Q: The target is the HPr-rel-A system PqqD family protein from Rhodoferax koreense.

Target sequence: MSLWSRAGSGEHVYREWPDEDHAVVYDAASGSTHLVELLGMEVLQLLESSPRTPAEIAEVLAARFDEQDGPAIVEYIKTTLLQLQDAGLVVSKSL

Starting nanobody, numbered sequentially: EVQLVESGGGVVQPGGSLRLSCVASRIRVSVNSFAWYRQTPGNQRDWLATIYESGSTDYADSVKGRFTVSRDNAKNTVYLQMNSLRPEDTALYYCRDRLLGYWGQGTLVTVSS

Modelled complex:
Amino acid sequence: MSLWSRAGSGEHVYREWPDEDHAVVYDAASGSTHLVELLGMEVLQLLESSPRTPAEIAEVLAARFDEQDGPAIVEYIKTTLLQLQDAGLVVSKSL
Amino acid sequence: EVQLVESGGGVVQPGGSLRLSCVASRIRVSVNSFAWYRQTPGNQRDWLATIYESGSTDYADSVKGRFTVSRDNAKNTVYLQMNSLRPEDTALYYCRDRLLGYWGQGTLVTVSS
Repeated sequence: MSLWSRAGSGEHVYREWPDEDHAVVYDAASGSTHLVELLGMEVLQLLESSPRTPAEIAEVLAARFDEQDGPAIVEYIKTTLLQLQDAGLVVSKSL
Repeated sequence: EVQLVESGGGVVQPGGSLRLSCVASRIRVSVNSFAWYRQTPGNQRDWLATIYESGSTDYADSVKGRFTVSRDNAKNTVYLQMNSLRPEDTALYYCRDRLLGYWGQGTLVTVSS
């Protein structure tokens, strides 16, 4: 079980467009720009308010889906968190 | 897993109309964003329209005024109403969920006299 939080304390600025496959995240503290999938943007926005486990993130996003295969949604979120970590946008802590 | 199934394609004369349907499974149409694309042979998929979570919409200039995207939340379905169809609208039409990026298999529209 892991607790995830955003890296650093700077503001993030998000942009998306109707015809784009990705969102752009600008990290004001580092000046870095990142391309993320829209799920990644949603996860980052949830982590701005508080640290969360993948299960807690899945619980918030569950309203987006009619039927849940809970393991599948959690796996999408874990994959997304690893991608965000590789970009330096989030960090994890073992519980 | 999320599945999207397009239907409603067919053969229609220039000036005609068609309504395409995209039935979504395991993702709620009422609270997610969806887009329509089309593809002609030898070309990349072209974006046509997006319907946002709020229900607001955006359109590509090439279809603005002729195409309308809408949804029926009770049927978990996104629609593309196509009016004043032209031969250049002949294509394979796809819907896409924007959160996870799933595509449907597509539905063929042929506009010819």

All structures and outcomes here are computed, and none has been confirmed by experiment.

The first mutant is V31G/T50I. In CDR1, Val31 packs on target Arg64; in CDR2, Thr50 packs on target Pro18 and hydrogen-bonds to its backbone. Is the prediction stronger binding, weaker binding or no change?

A: Essentially no change, so the starting design remains the template. Gly31 hardly reaches Arg64, and Ile50 keeps only the packing, suggesting that neither lost contact is essential.

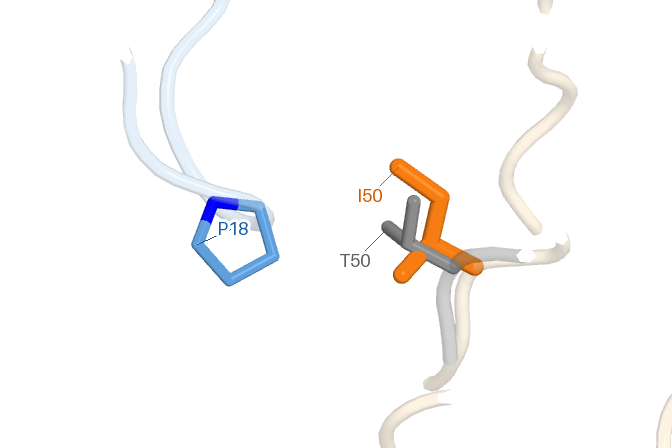
T50I beside target Pro18, with the old side chain gray, the new one orange and target residues blue. Each close-up shows one of several predicted models, with close polar atoms joined by dashes; the text counts only contacts that most of the models share.

Q: In D58Y/R98K, CDR2's Asp58 rests on target Pro18. CDR3's Arg98 salt-bridges target Glu16, bonds to the Trp17 backbone and touches Leu38. Is this mutant predicted to bind less well?

A: No, better, and it becomes the template. Lys98 keeps those contacts and adds the target's Glu20 backbone, while Tyr58 packs on Pro18. Binder Tyr37 and Tyr52 gain hydrogen bonds to target Asp21 and Glu16, respectively. Removing a negative charge near this acidic loop may help, though the credit is shared.

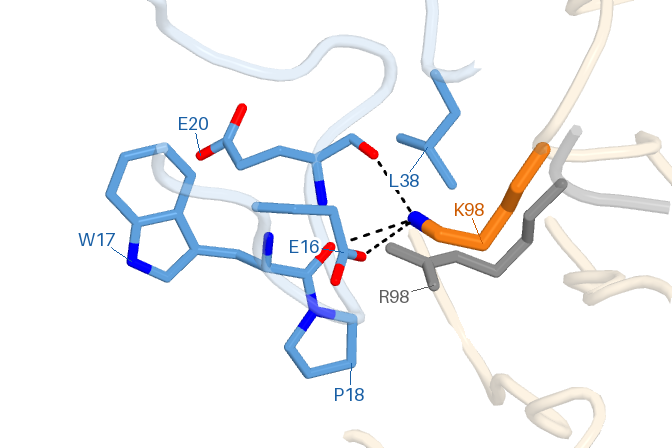
R98K with target Glu16, Trp17, Pro18, Glu20 and Leu38.

Q: Next is V31D/Y52M/Y102I. Val31 touches target Arg64, CDR2's Tyr52 bonds to target Glu16 and packs on Pro18, and CDR3's Tyr102 grazes target Tyr76. Would ordering it get me a better predicted binder?

A: No, a worse one. Asp31 adds a backbone hydrogen bond to Arg64, but Met52 keeps only Pro18 and Ile102 has no steady contact. The contacts don't single out a cause.

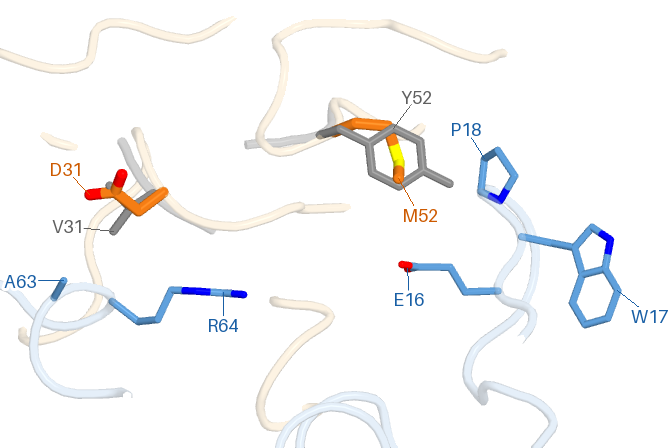
Y52M and V31D near target Glu16, Pro18 and Arg64.

Q: Consider R28L/V31G/K98R. CDR1's Arg28 grips target Arg64 and Phe65, Val31 touches Arg64, and Lys98 holds the target's Glu16 loop. Does this tend to improve or spoil predicted binding?

A: It spoils it badly, leaving no reliable binding mode. Gly31 and Arg98 have each appeared in designs that dock, so suspicion falls on Leu28, whose side chain cannot hydrogen-bond to the target backbone.

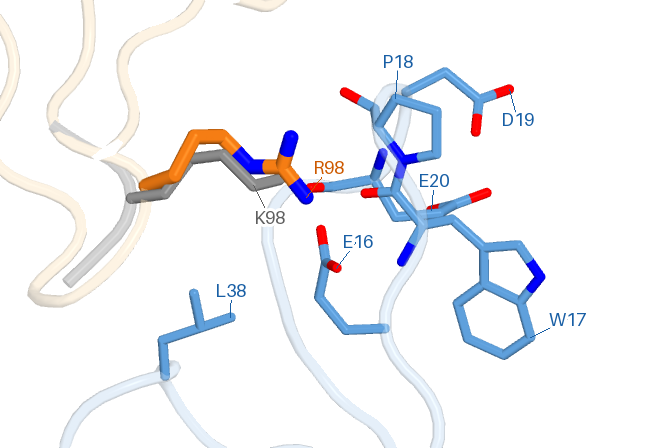
K98R overlaid on the template's pose, near target Glu16, Trp17 and Glu20.

Q: In N32Q/T50M, CDR1's Asn32 hydrogen-bonds to both side chain and backbone of target Arg64, and Thr50 to the target's Pro18 backbone. Is predicted binding stronger, weaker or unchanged?

A: Much weaker, and the complex is uncertain. Both replacements are longer and may overshoot closely spaced partners.

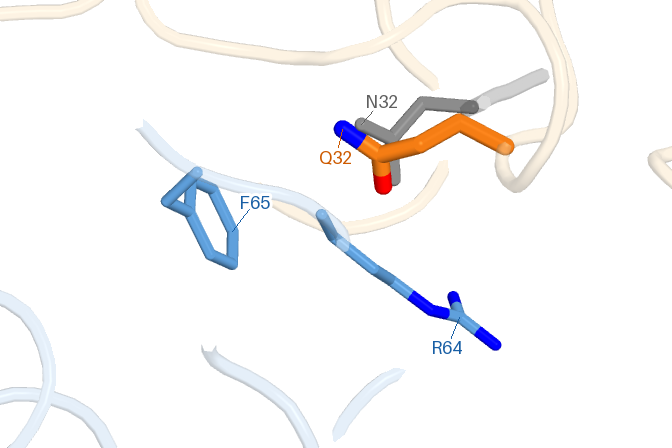
N32Q beside target Arg64 and Phe65.

Q: L99I/L100H alters CDR3. Leu99 packs on target Leu39 and Arg64, with a backbone bond to Leu39; Leu100 lies against target Leu39, Phe65 and Tyr76. Is it expected to bind less well?

A: Yes, far less well, with no convincing placement. Isoleucine branches near the backbone and histidine is more polar, so either could disturb this largely hydrophobic patch.

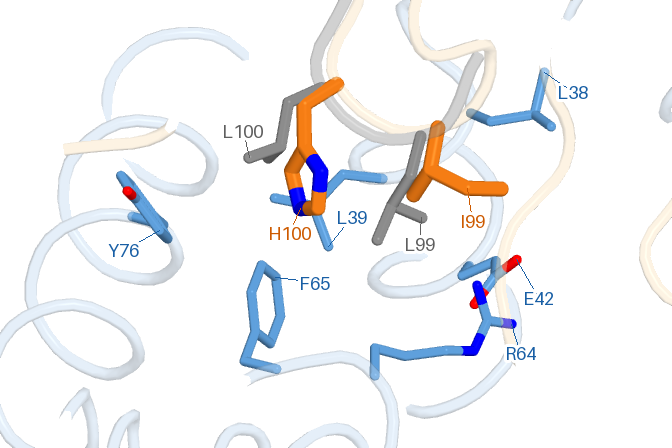
L99I and L100H overlaid on the template's pose, near target Leu39, Phe65 and Tyr76.

Q: For R26L/N32Y, CDR1's Arg26 salt-bridges target Asp69, and Asn32 bonds to target Arg64. Would I be ordering a better predicted binder?

A: No, a much worse one. The new residues touch the same partners without the salt bridge or hydrogen bonds. Binder Arg28 and Leu100 also stop packing on target Phe65, so the disturbance seems to spread.

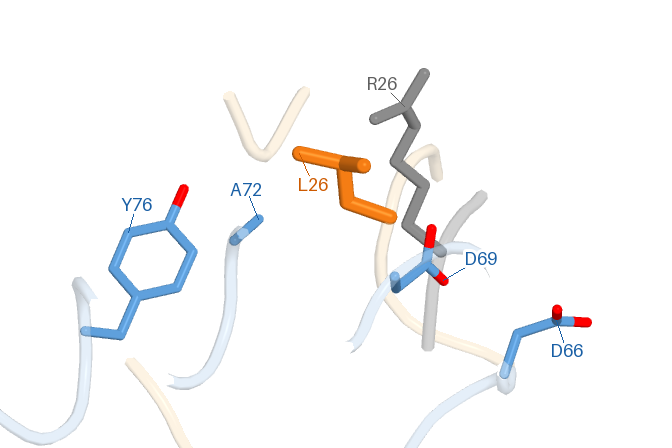
R26L near target Asp66 and Asp69.

Q: In R28L/G101K, Arg28 holds target Arg64 and Phe65, while CDR3's Gly101 just brushes target Glu37. Does predicted binding improve or suffer?

A: It suffers greatly, and no dependable complex emerges. Leu28 is again a suspect, but there may also be no room for lysine at 101.

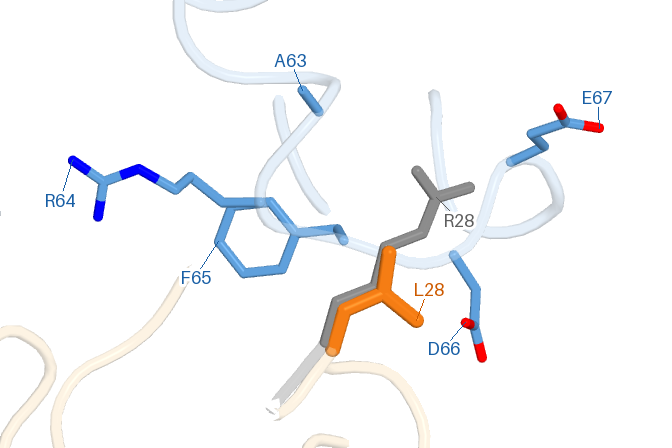
R28L overlaid on the template's pose, along target Ala63 to Glu67.

Q: R28K/Y58E/L100I changes Arg28, on target Arg64 and Phe65; Tyr58, on target Pro18; and Leu100, on target Leu39, Phe65 and Tyr76. Which is predicted: stronger, weaker or no change?

A: Far weaker. Lys28 loses the hydrogen bond to the Phe65 backbone, Ile100 loses Leu39, and binder Tyr52 leaves target Glu16. Glu58 still touches Pro18 but brings negative charge back to the acidic loop. Any of these could contribute.

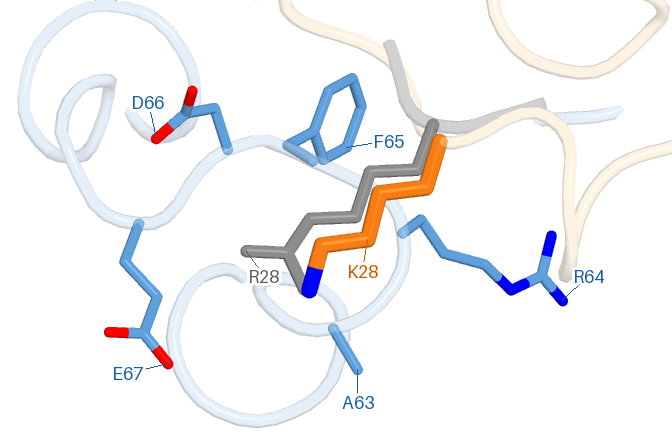
R28K beside target Arg64 and Phe65.

Q: In N32S/Y52R, Asn32 bonds to target Arg64, and Tyr52 contacts target Glu16 and Pro18. Is this mutant modelled as binding less well?

A: Yes, much less well. Arg52 gains a salt bridge to Glu16, but Ser32 scarcely touches Arg64, and binder Leu100 slips off target Phe65. Serine is probably too short to replace asparagine's hydrogen bonds.

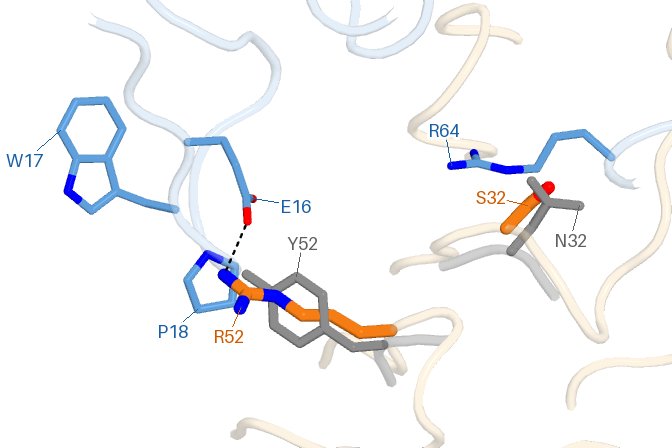
Y52R and N32S near target Glu16 and Arg64.

Q: With R26G/Y58K, the old residues are Arg26, paired with target Asp69, and Tyr58, on target Pro18. Would ordering it give me a better binder, by prediction?

A: No, a far worse one. Gly26 bonds to target Asp66 through its backbone but has no salt bridge. Lys58 stays on Pro18, while binder Tyr52 and Leu100 lose target Glu16 and Phe65, respectively. Losing the charge at 26 or the ring at 58 could be responsible.

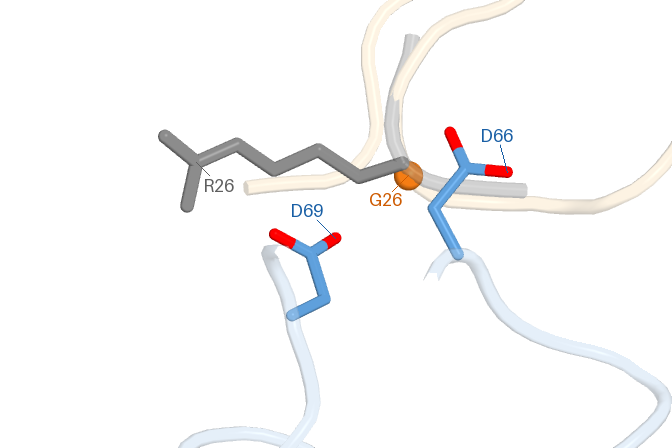
R26G near target Asp66 and Asp69.

Q: In L99K/Y102F, Leu99 packs on target Leu39 and Arg64, and Tyr102 skims target Tyr76. Does it tend to help or harm predicted binding?

A: It harms it. Phe102 packs on Tyr76 and Lys99 salt-bridges target Glu42, but the lysine gives up packing on Leu39 and sits near the positive Arg64. Binder Asn32 loses its bond to Arg64's side chain, and Leu100 loses Tyr76. Position 99 seems to prefer a hydrophobic residue.

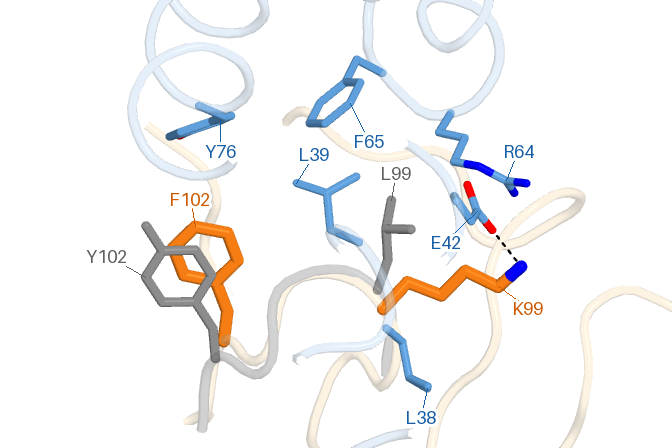
L99K and Y102F among target Leu39, Glu42, Arg64 and Tyr76.

Q: V31W/K98I replaces Val31, on target Arg64, and Lys98, bonded to target Glu16, Trp17 and Glu20. Do the predictions class it as stronger, weaker or unchanged?

A: Much weaker, without a trustworthy pose. Isoleucine offers the acidic loop neither charge nor side-chain hydrogen bonds, and tryptophan may crowd Arg64.

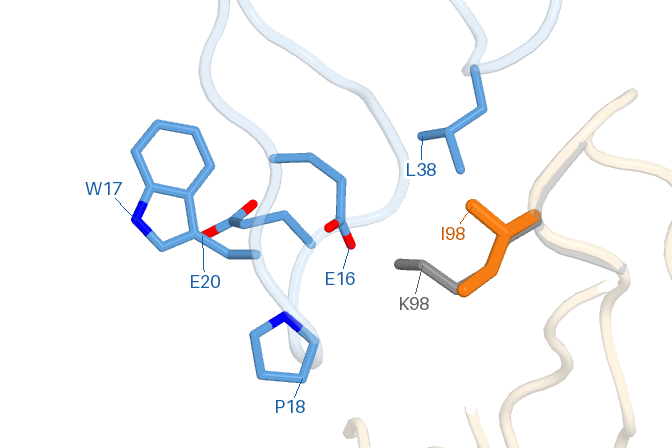
K98I overlaid on the template's pose, near target Glu16, Trp17 and Glu20.

Q: In R28G/T50N/L99I, Arg28 contacts target Arg64 and Phe65, Thr50 target Pro18, and Leu99 target Leu39 and Arg64. Is it predicted to bind less well?

A: Yes, far less well, and its position on the target is unresolved. Removing the Arg28 side chain is a plausible cause, though Ile99 has also appeared in a mutant that fails to dock.

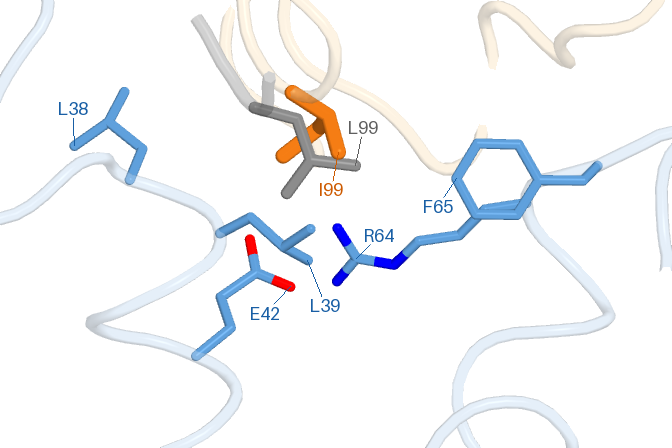
L99I near target Leu39, Arg64 and Phe65.

Q: For R26K/Y52R, Arg26 pairs with target Asp69, and Tyr52 touches target Glu16 and Pro18. Would this order bring me a better predicted binder?

A: No, a roughly equivalent one, so the template stays. Lys26 salt-bridges target Glu67 instead and makes a backbone bond with Asp66. Arg52 pairs with Glu16, while binder Lys98 leaves target Leu38. Tolerance of Arg52 here points toward Ser32 as the problem in N32S/Y52R.

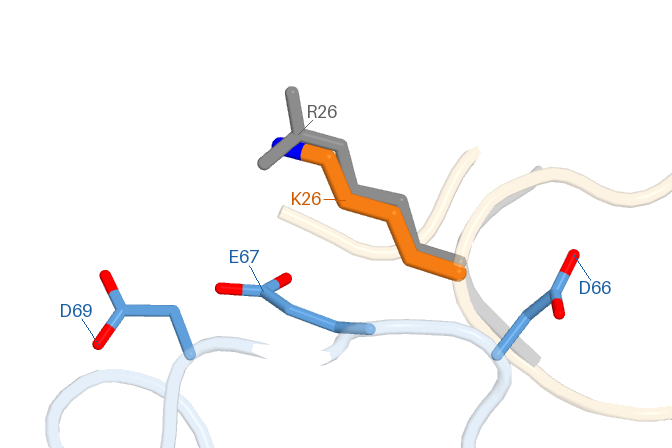
R26K near target Asp66, Glu67 and Asp69.

Q: R26K/L100M changes Arg26, on target Asp69, and Leu100, on target Leu39, Phe65 and Tyr76. Does it improve or spoil predicted binding?

A: It improves it and becomes the template. Lys26 again engages target Asp66 and Glu67, and Met100 keeps leucine's partners. Binder Arg28 trades packing on target Arg64 for a salt bridge to Asp66, and binder Val31 and Lys98 gain backbone bonds to target Arg64 and Leu38, respectively. Flexible methionine may let the loops settle, though its effect isn't isolated.

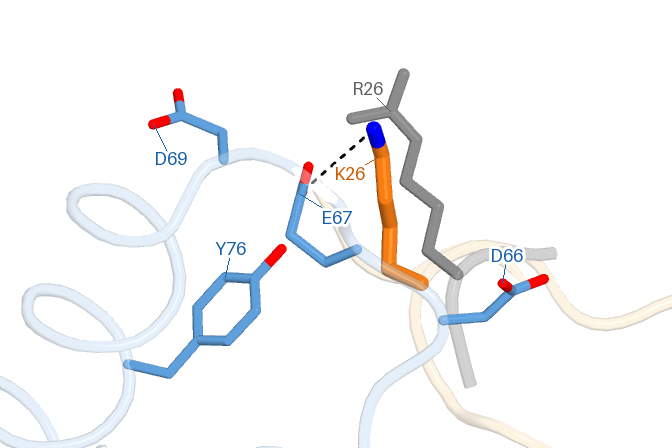
R26K with target Asp66, Glu67, Asp69 and Tyr76.

Q: In Y52N/S54T/L99F, Tyr52 contacts target Glu16 and Pro18, CDR2's Ser54 has no steady partner, and Leu99 packs on target Leu39, Arg64 and Phe65. Is the forecast stronger, weaker or no change?

A: Stronger, making this the template. Phe99 keeps those contacts and adds target Leu38, while Asn52 and Thr54 have no steady partners. Binder Lys98 loses its Glu16 salt bridge and Leu38 packing on the target but gains the Pro18 backbone. The larger ring probably fills the hydrophobic patch better, although the other substitutions may contribute.

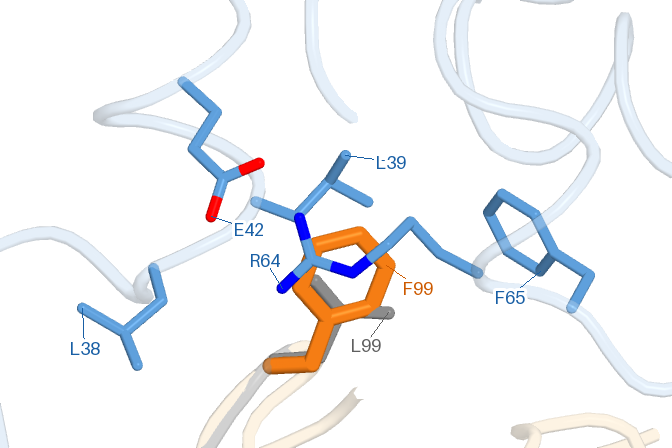
L99F among target Leu38, Leu39, Arg64 and Phe65.

Q: In F99N/G101F, Phe99 fills that patch and Gly101 lies at the edge of target Glu37. Is this mutant expected to bind less well?

A: Yes, far less well, with no credible docked structure. Asparagine removes hydrophobic bulk, and phenylalanine may not fit in glycine's space.

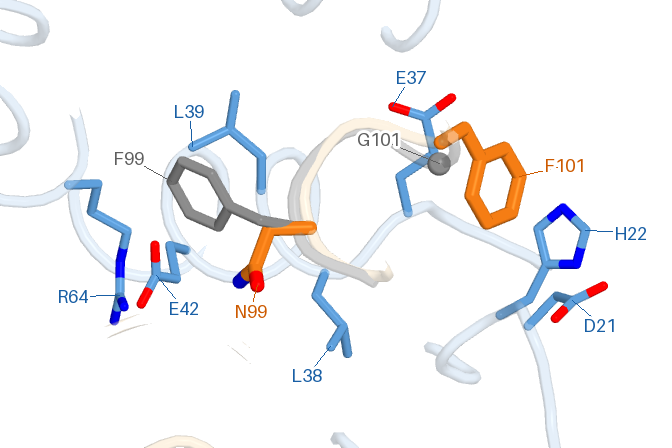
F99N and G101F near target Glu37, Leu38, Leu39 and Arg64.

Q: Which design is best overall?

A: The one carrying R26K/Y52N/S54T/D58Y/R98K/L99F/L100M. It is predicted to bind far better than the start, with a confidently modelled interface.

Final sequence: EVQLVESGGGVVQPGGSLRLSCVASKIRVSVNSFAWYRQTPGNQRDWLATINETGSTYYADSVKGRFTVSRDNAKNTVYLQMNSLRPEDTALYYCRDKFMGYWGQGTLVTVSS

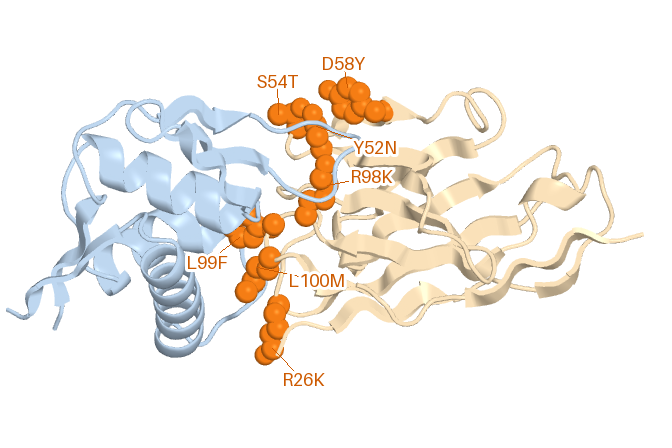
The final complex, with the target pale blue, the binder pale orange and substituted side chains as orange spheres.

Q: What does this target want from a binder?

A: The predictions favor hydrophobic residues at binder positions 99 and 100, here phenylalanine and methionine, against target Leu38, Leu39, Phe65 and Tyr76. In CDR1, they favor Arg28 and Asn32 hydrogen-bonding around target Arg64, and a positive residue at 26 facing the nearby acidic side chains.

On the target's Trp17 to Asp21 loop, they favor binder Lys98 donating hydrogen bonds to the backbone and Tyr58 against Pro18, supported by binder Tyr37, Trp47 and Arg96. Pairing with target Glu16 appears dispensable.

They argue against replacing binder Arg28 or Asn32, removing the charge at 26 or 98, putting polar or beta-branched residues at 99 or 100, and enlarging Gly101. Each warning is an inference from substitutions made in combination.